Mutants of a minibinder against lipoprotein LpqN

The binder covers a stretch of β-sheet and the adjoining loops on lipoprotein LpqN from Buchananella hordeovulneris. This surface offers a strand with backbone groups available for pairing, aliphatic and aromatic side chains around it, and charged residues along the rim. All structures and binding changes described here are computational predictions, not experimental observations.

Target sequence: MDKDGKAWLVSADGTYTIDMPEGFYSDSVATSTESPVVFRSSIDGSSVIYVTPRLDQPRVPSREEIEQALLGSLTNEPQIRDDLNEFAGGPAIVTQFKLLSSIHSGEPDFDGTILSVFTEIGGSVWAFSFTASTREEAEALMKQTADSLQKH

Starting binder, 89 residues: SELRSKAARVKKILDESLVFVFNKDDPKALLIIDFLKVAKEAFDLSKKGELTEEIVEKRKQELIEKHGEELKEDVEERAEIIKEIFLNN

Backbone model:
């Protein structure tokens, strides 16, 4: 696929599509069959979208299940974003993480952010992750991706 | 054969529930979406012993009607992939 072309993600069961932001391309480097599908910005190398089906999840995790999973995650400062409880019109639980970067370790105001989303689409659970160099940009990637979602 | 190779790749995608990435400006994009739906339906029916050639032919004709004569050969190839995956013993 052309690195400067438009990527269109289709779920393997054909239940939804999403548009990738302009300038994003599929990074085909994978180290296992369980690796998420990765989209990287050709314009800003720190902006990344991950997508993973979660066949092991019968439903979107509860807040309590996420809190339990986050025990001991002190260095990336996880915060459940209760204000972000939808994705593309479906139920979602969103956890915010600090993007840890050695390049920016001396910058106390570095605002790199990962938004981890569990959501239900077409009766199945999916995990999305939106990484950017600021919280605002990560939120914009999440919103743009969710807004582009079409159910089929 | 080329058909068996394509069928094996599609079966792996269905078994692993992977996402598929392609250029949305490709005129075949909507056909690919519809094909994935039909393949998933065929997979589910095959697991229950309920898939028949008549069902596949019905879905093939529906896809030909939806996507038009220009894509007819692509639809026919995809229907053959479904039969190869699930109806060739």

At the start, Phe20 and Phe22 in the binder's first strand form backbone hydrogen bonds with target Val10 and Trp8. The preceding binder loop rests against a hydrophobic patch that includes target Leu9, Val37, Pro53 and Trp126. The binder's second helix lies across target Trp8, Val10, His152 and the loop from Ala12 to Gly14. Each mutant is compared with the working design, the best sequence up to that point.

The mutation p.Val19Pro, in the loop before the binder strand, is predicted to strengthen binding. Valine contacts target Leu9, Ser11, Val37 and Trp126, whereas proline contacts Leu9, Pro53 and Trp126. Binder Ser17 loses target Pro53, and binder Leu18 loses its backbone hydrogen bond to target Ala12. Proline may repay these losses by stiffening the approach to the strand. This mutant becomes the working design.

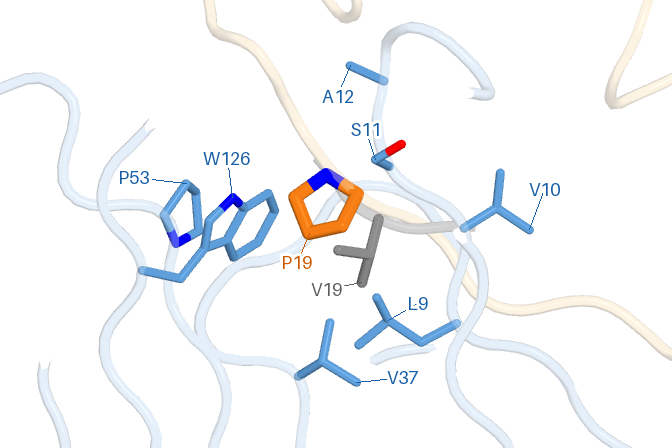
The p.Val19Pro site, with the old side chain in gray, the new one in orange and target residues, including Leu9, Val37, Pro53 and Trp126, in blue. In every panel, a dashed line is a polar contact in that particular model; the discussion ignores those that don't recur across predictions.

In the binder strand, p.Phe22Val scores above the working design. The backbone hydrogen bond to target Trp8 and the packing against Val10 persist, while side-chain contact with Trp8 goes. Binder Lys24 gains target Ala7. Valine's preference for strand geometry may matter more here than the aromatic contact. The mutation is kept.

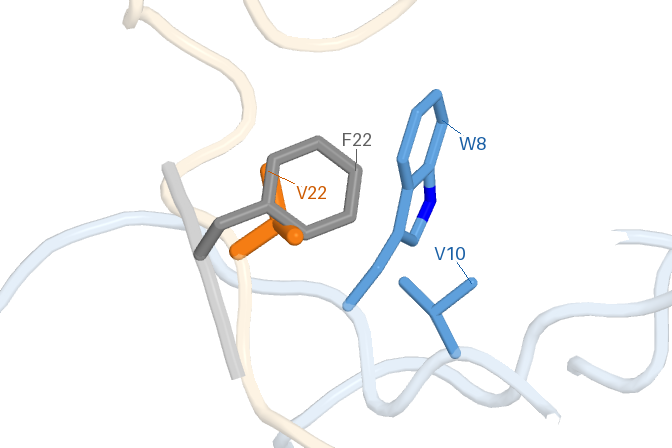
The p.Phe22Val site with target Trp8 and Val10.

With p.Ser17Gly in the binder loop, predicted binding is essentially unchanged. Both residues only graze target Ala12, Pro53 and Leu55, suggesting that the serine side chain contributes little at this stage. Serine stays.

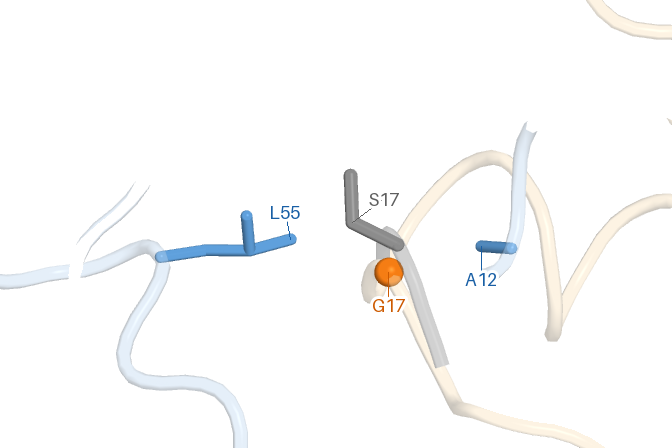
The p.Ser17Gly site with target Ala12 and Leu55.

The first-helix mutant p.Ile13Trp is predicted to bind much more weakly. Isoleucine sits against target Ala12, but tryptophan meets target Thr31 instead. The indole is probably too large for the original niche, and isoleucine is retained.

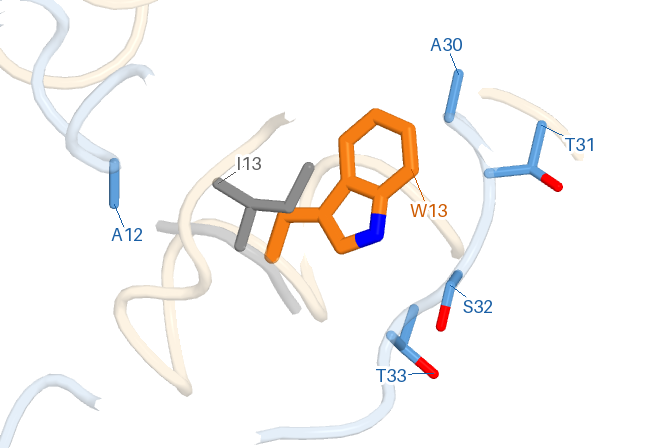
The p.Ile13Trp site with target Ala12 and Ala30 through Thr33.

Predicted binding is stronger with p.Phe20Val in the binder strand. Valine preserves the backbone hydrogen bond to target Val10 and gives up the ring's contacts with target Ala30 and Thr31, while binder Leu18 gains target Pro36. A compact, β-branched residue may let the strand and loop settle more comfortably. The mutation joins the working design.

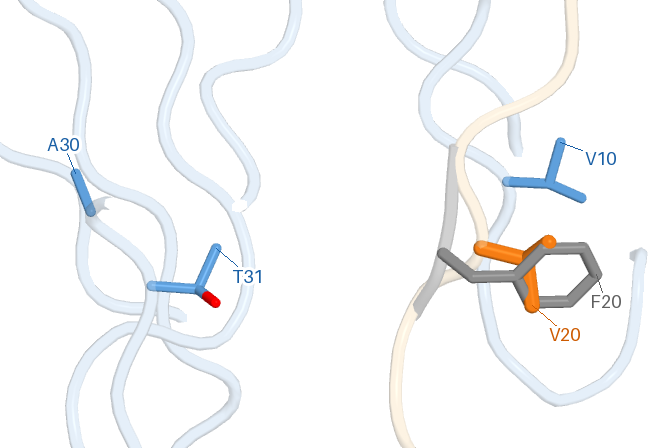
The p.Phe20Val site with target Val10, Ala30 and Thr31.

At the end of the binder strand, p.Asn23Pro is predicted to weaken binding and is set aside. Either residue only brushes target Lys6 and Ala7, so the contacts do not explain the result. Proline's restricted backbone may suit this strand poorly.

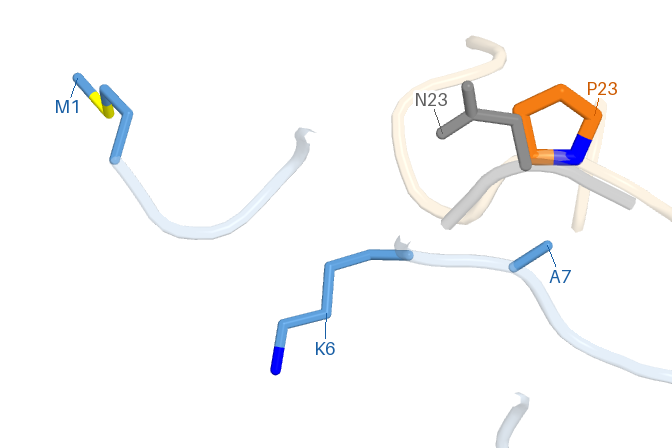
The p.Asn23Pro site with target Met1, Lys6 and Ala7.

The mutant p.Ile85Leu, in the binder's fourth helix, scores about level with the working design. Neither side chain makes lasting contact with the target, consistent with a conservative swap outside the interface. Isoleucine stays.

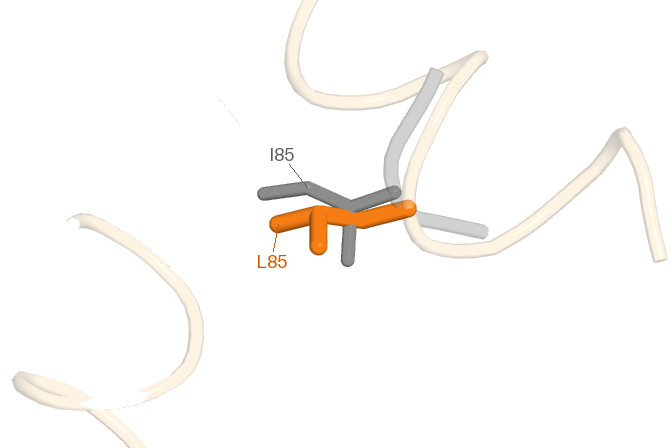
The p.Ile85Leu site, with no target residue near enough to draw.

The strand mutant p.Asn23Met scores below the working design. Methionine lies against target Lys3, Lys6 and Ala7, where asparagine makes only glancing contact with the latter two. Binder Ser17 gains target Pro53, but binder Leu18 loses target Pro36 and binder Pro19 loses target Pro53 and Trp126. Extra contact at one end of the strand may cost better packing at the other. Asparagine remains.

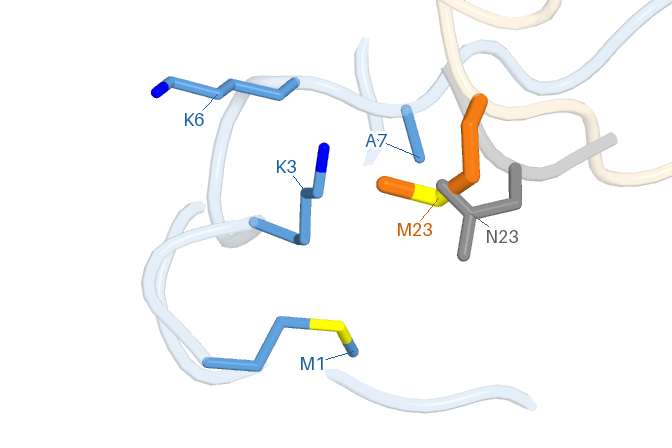
The p.Asn23Met site with target Met1, Lys3, Lys6 and Ala7.

In mid-strand, p.Val21Ile is predicted to weaken binding greatly. Valine touches target Val37 and Phe39, while isoleucine keeps only Val37, and binder Leu18 loses target Pro36. A new salt bridge from binder Asp25 to target Lys6 and a contact from binder Ile33 to target Thr17 do not compensate. The site appears too snug for an extra carbon, and valine is retained.

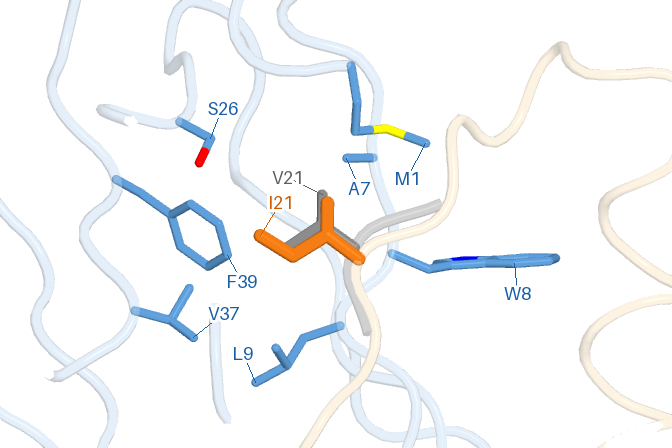
The p.Val21Ile site with target residues including Leu9, Ser26, Val37 and Phe39.

Predicted binding is far weaker with p.Leu36Lys in the second helix. Lysine keeps leucine's contact with target Val10 and adds Gly14, and binder Val22 gains packing against target Trp8. However, binder Ile13, Ser17 and Leu18 lose target Ala12, Leu55 and Pro36, respectively. Placing a charge against hydrophobic surface is probably costly. The mutation is dropped.

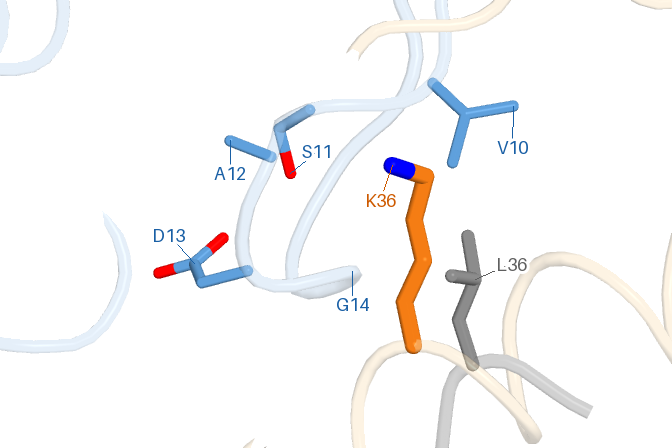
The p.Leu36Lys site with target Val10 through Gly14.

The neighbouring mutation, p.Lys37Thr, is predicted to weaken binding. Lysine lies along target Gly14 and His152 and hydrogen-bonds to the His152 backbone. Threonine bonds instead to the backbone of target Asp13, and binder Leu18 trades target Pro36 for Thr33. The shorter side chain seems to lack the necessary reach, and lysine stays.

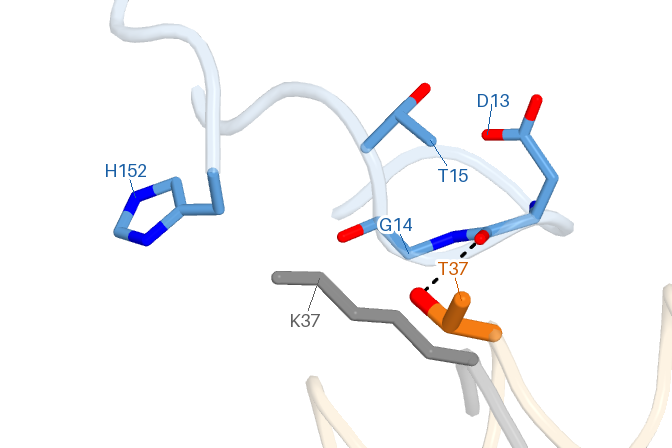
The p.Lys37Thr site with target Asp13, Gly14, Thr15 and His152.

One helical turn along, p.Lys40Leu scores far below the working design. Both residues contact target Asp13, but the binder shifts. Its Val22 gains packing against target Trp8, while its Ile13, Ser17 and Leu18 lose their target partners. Although no salt bridge is modelled here, lysine's positive charge probably suits the aspartate better than a hydrocarbon does. The mutation is not kept.

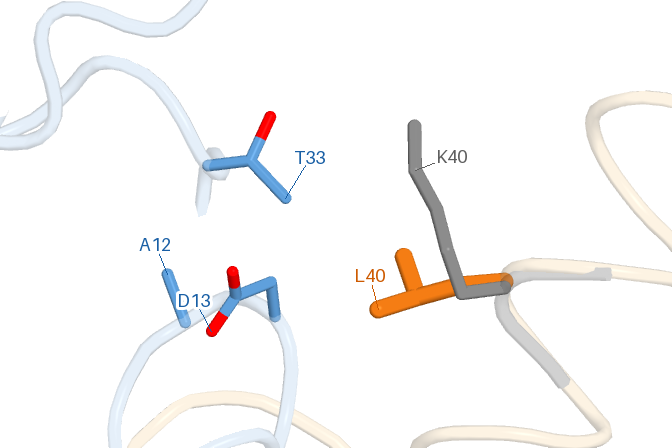
The p.Lys40Leu site with target Ala12, Asp13 and Thr33, the old binder overlaid on the new pose.

The second-helix mutant p.Lys37Glu is predicted to bind much more weakly and is set aside. Glutamate loses lysine's hold on target Gly14 and His152 and finds no stable replacement. The binder moves, and its loop loses contacts with target Leu55, Pro36 and Val37. A carboxylate cannot donate lysine's hydrogen bond and may be repelled by target Asp13.

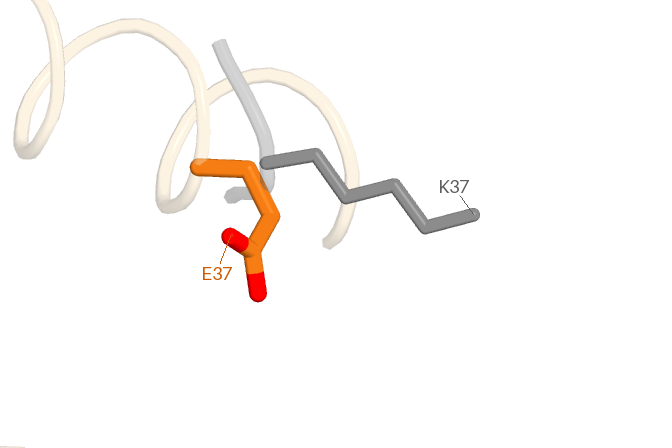
The p.Lys37Glu site, with the old binder overlaid on the new pose and no target residue near enough to draw.

Earlier in that helix, p.Ile33Leu leaves predicted binding about the same. Both isomers contact target Trp8, Val10 and His152, with leucine exchanging Gly14 for Thr17. This patch seems to accept either hydrophobic shape. The working design keeps isoleucine.

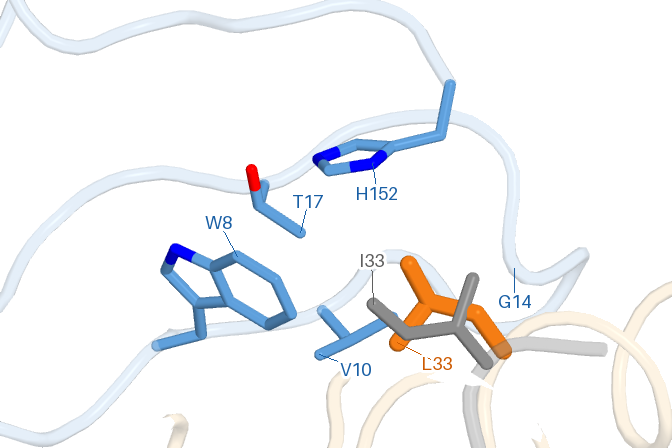
The p.Ile33Leu site with target Trp8, Val10, Gly14, Thr17 and His152.

With p.Leu36Asn, predicted binding is much weaker. Asparagine leaves target Val10, hydrogen-bonds to the backbone of target Ser11 and touches Ala12. Binder Ile33 gains target Thr17, but binder Ile13, Ser17 and Leu18 again lose their partners. Together with the lysine mutant, this suggests that position 36 needs to cover target Val10 with a nonpolar side chain. Leucine remains.

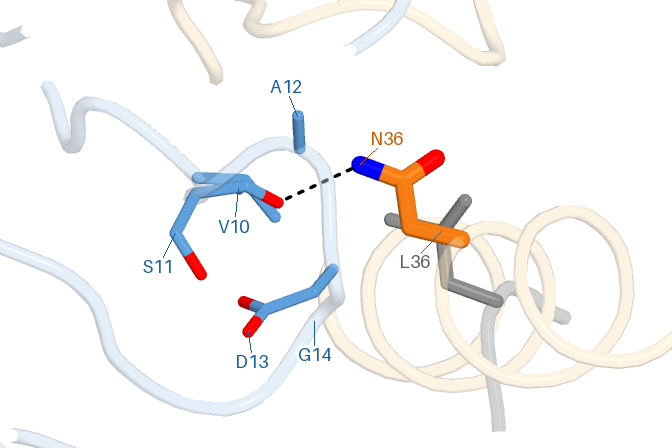
The p.Leu36Asn site with target Val10 through Gly14.

The loop mutant p.Ser17Asn scores far below the working design. Serine by now rests against target Leu55, whereas asparagine has no persistent contact and the binder is displaced. Binder Val22 and Ile33 gain packing against target Trp8 and Thr17, but binder Ile13, Leu18 and Pro19 lose target Ala12, Pro36 and Leu9. Since glycine is tolerated in an earlier working design, small size may be what matters. Serine stays.

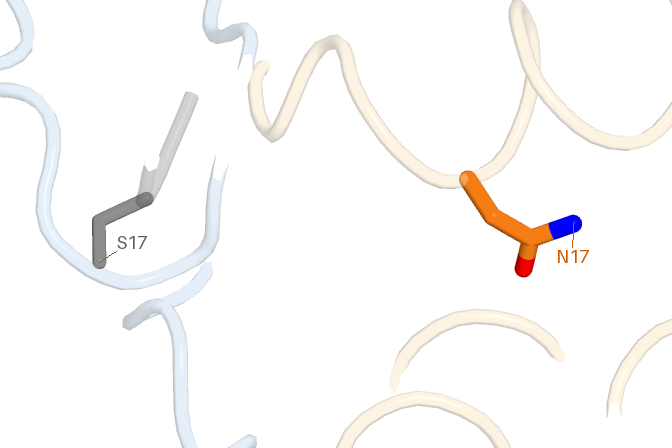
The p.Ser17Asn site, with the old binder overlaid on the new pose and no target residue near enough to draw.

In the second helix, p.Lys37His is predicted to weaken binding. Histidine hydrogen-bonds to the backbones of target Gly14 and His152 and still lies against Gly14, but lacks lysine's packing against His152. Binder Leu18 and Val21 also lose target Pro36 and Phe39. Hydrogen bonding alone apparently cannot replace a long, positively charged side chain, and lysine is retained.

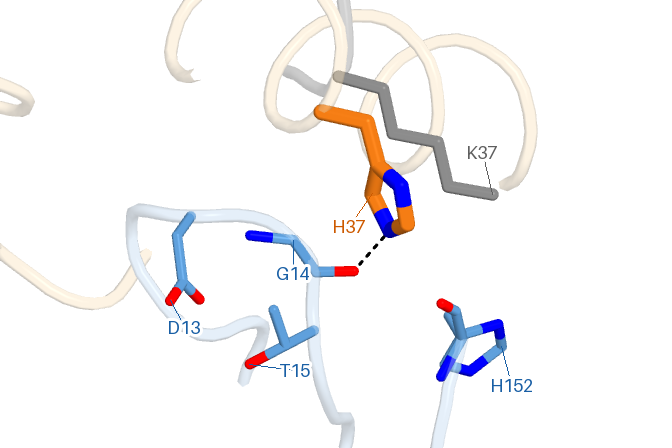
The p.Lys37His site with target Asp13, Gly14, Thr15 and His152.

The strand mutant p.Val22Arg is predicted to bind far more weakly and is dropped. Valine pairs with the backbone of target Trp8 and contacts target Val10. With arginine, the binder cannot be placed reliably, so its contacts are unknown. A long, charged side chain plausibly disrupts this hydrophobic junction.

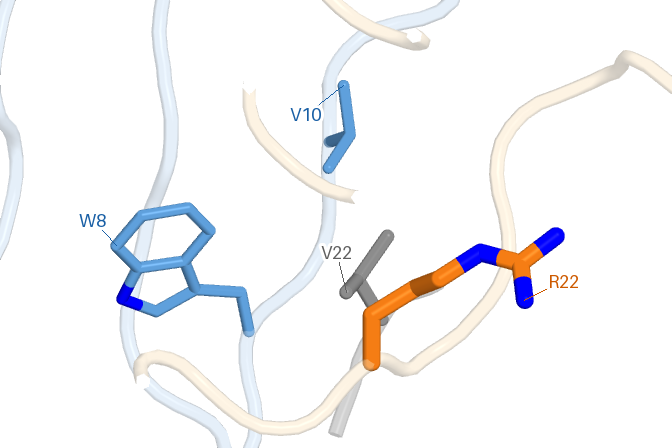
The p.Val22Arg site with target Trp8 and Val10.

The best design overall is p.Val19Pro/p.Phe20Val/p.Phe22Val. It is predicted to bind much more tightly than the starting binder, and its interface is modelled with confidence.

Final binder: SELRSKAARVKKILDESLPVVVNKDDPKALLIIDFLKVAKEAFDLSKKGELTEEIVEKRKQELIEKHGEELKEDVEERAEIIKEIFLNN

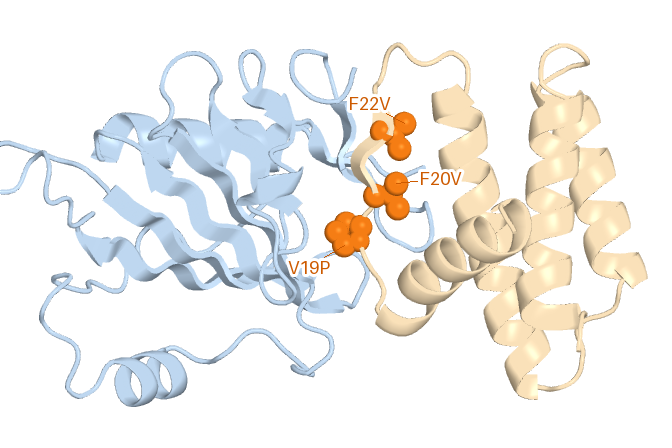
The whole final complex, with the target in pale blue, the binder in pale orange and the side chains of p.Val19Pro/p.Phe20Val/p.Phe22Val as orange spheres.

Against LpqN, the predictions favor a binder strand that pairs with target Trp8 and Val10 and carries compact, β-branched side chains. Valine is preferred to phenylalanine at binder positions 20 and 22, to isoleucine at 21 and to arginine at 22. Before the strand, they favor a small residue at 17 and proline at 19, over target Leu9, Pro53 and Trp126. Asparagine fares better than proline or methionine at binder position 23. Binder Lys24 extends the backbone pairing and forms a salt bridge with target Asp19, although no mutant tests its contribution.

On the binder helices, the predictions favor isoleucine over bulky tryptophan at 13, either isoleucine or leucine at 33, and leucine at 36 to cover target Val10. Lysine is preferred at binder positions 37 and 40, beside target His152 and Asp13. The changes to avoid there are a polar or charged residue at 36, a shorter or especially an acidic one at 37, and a hydrophobic replacement such as leucine at 40.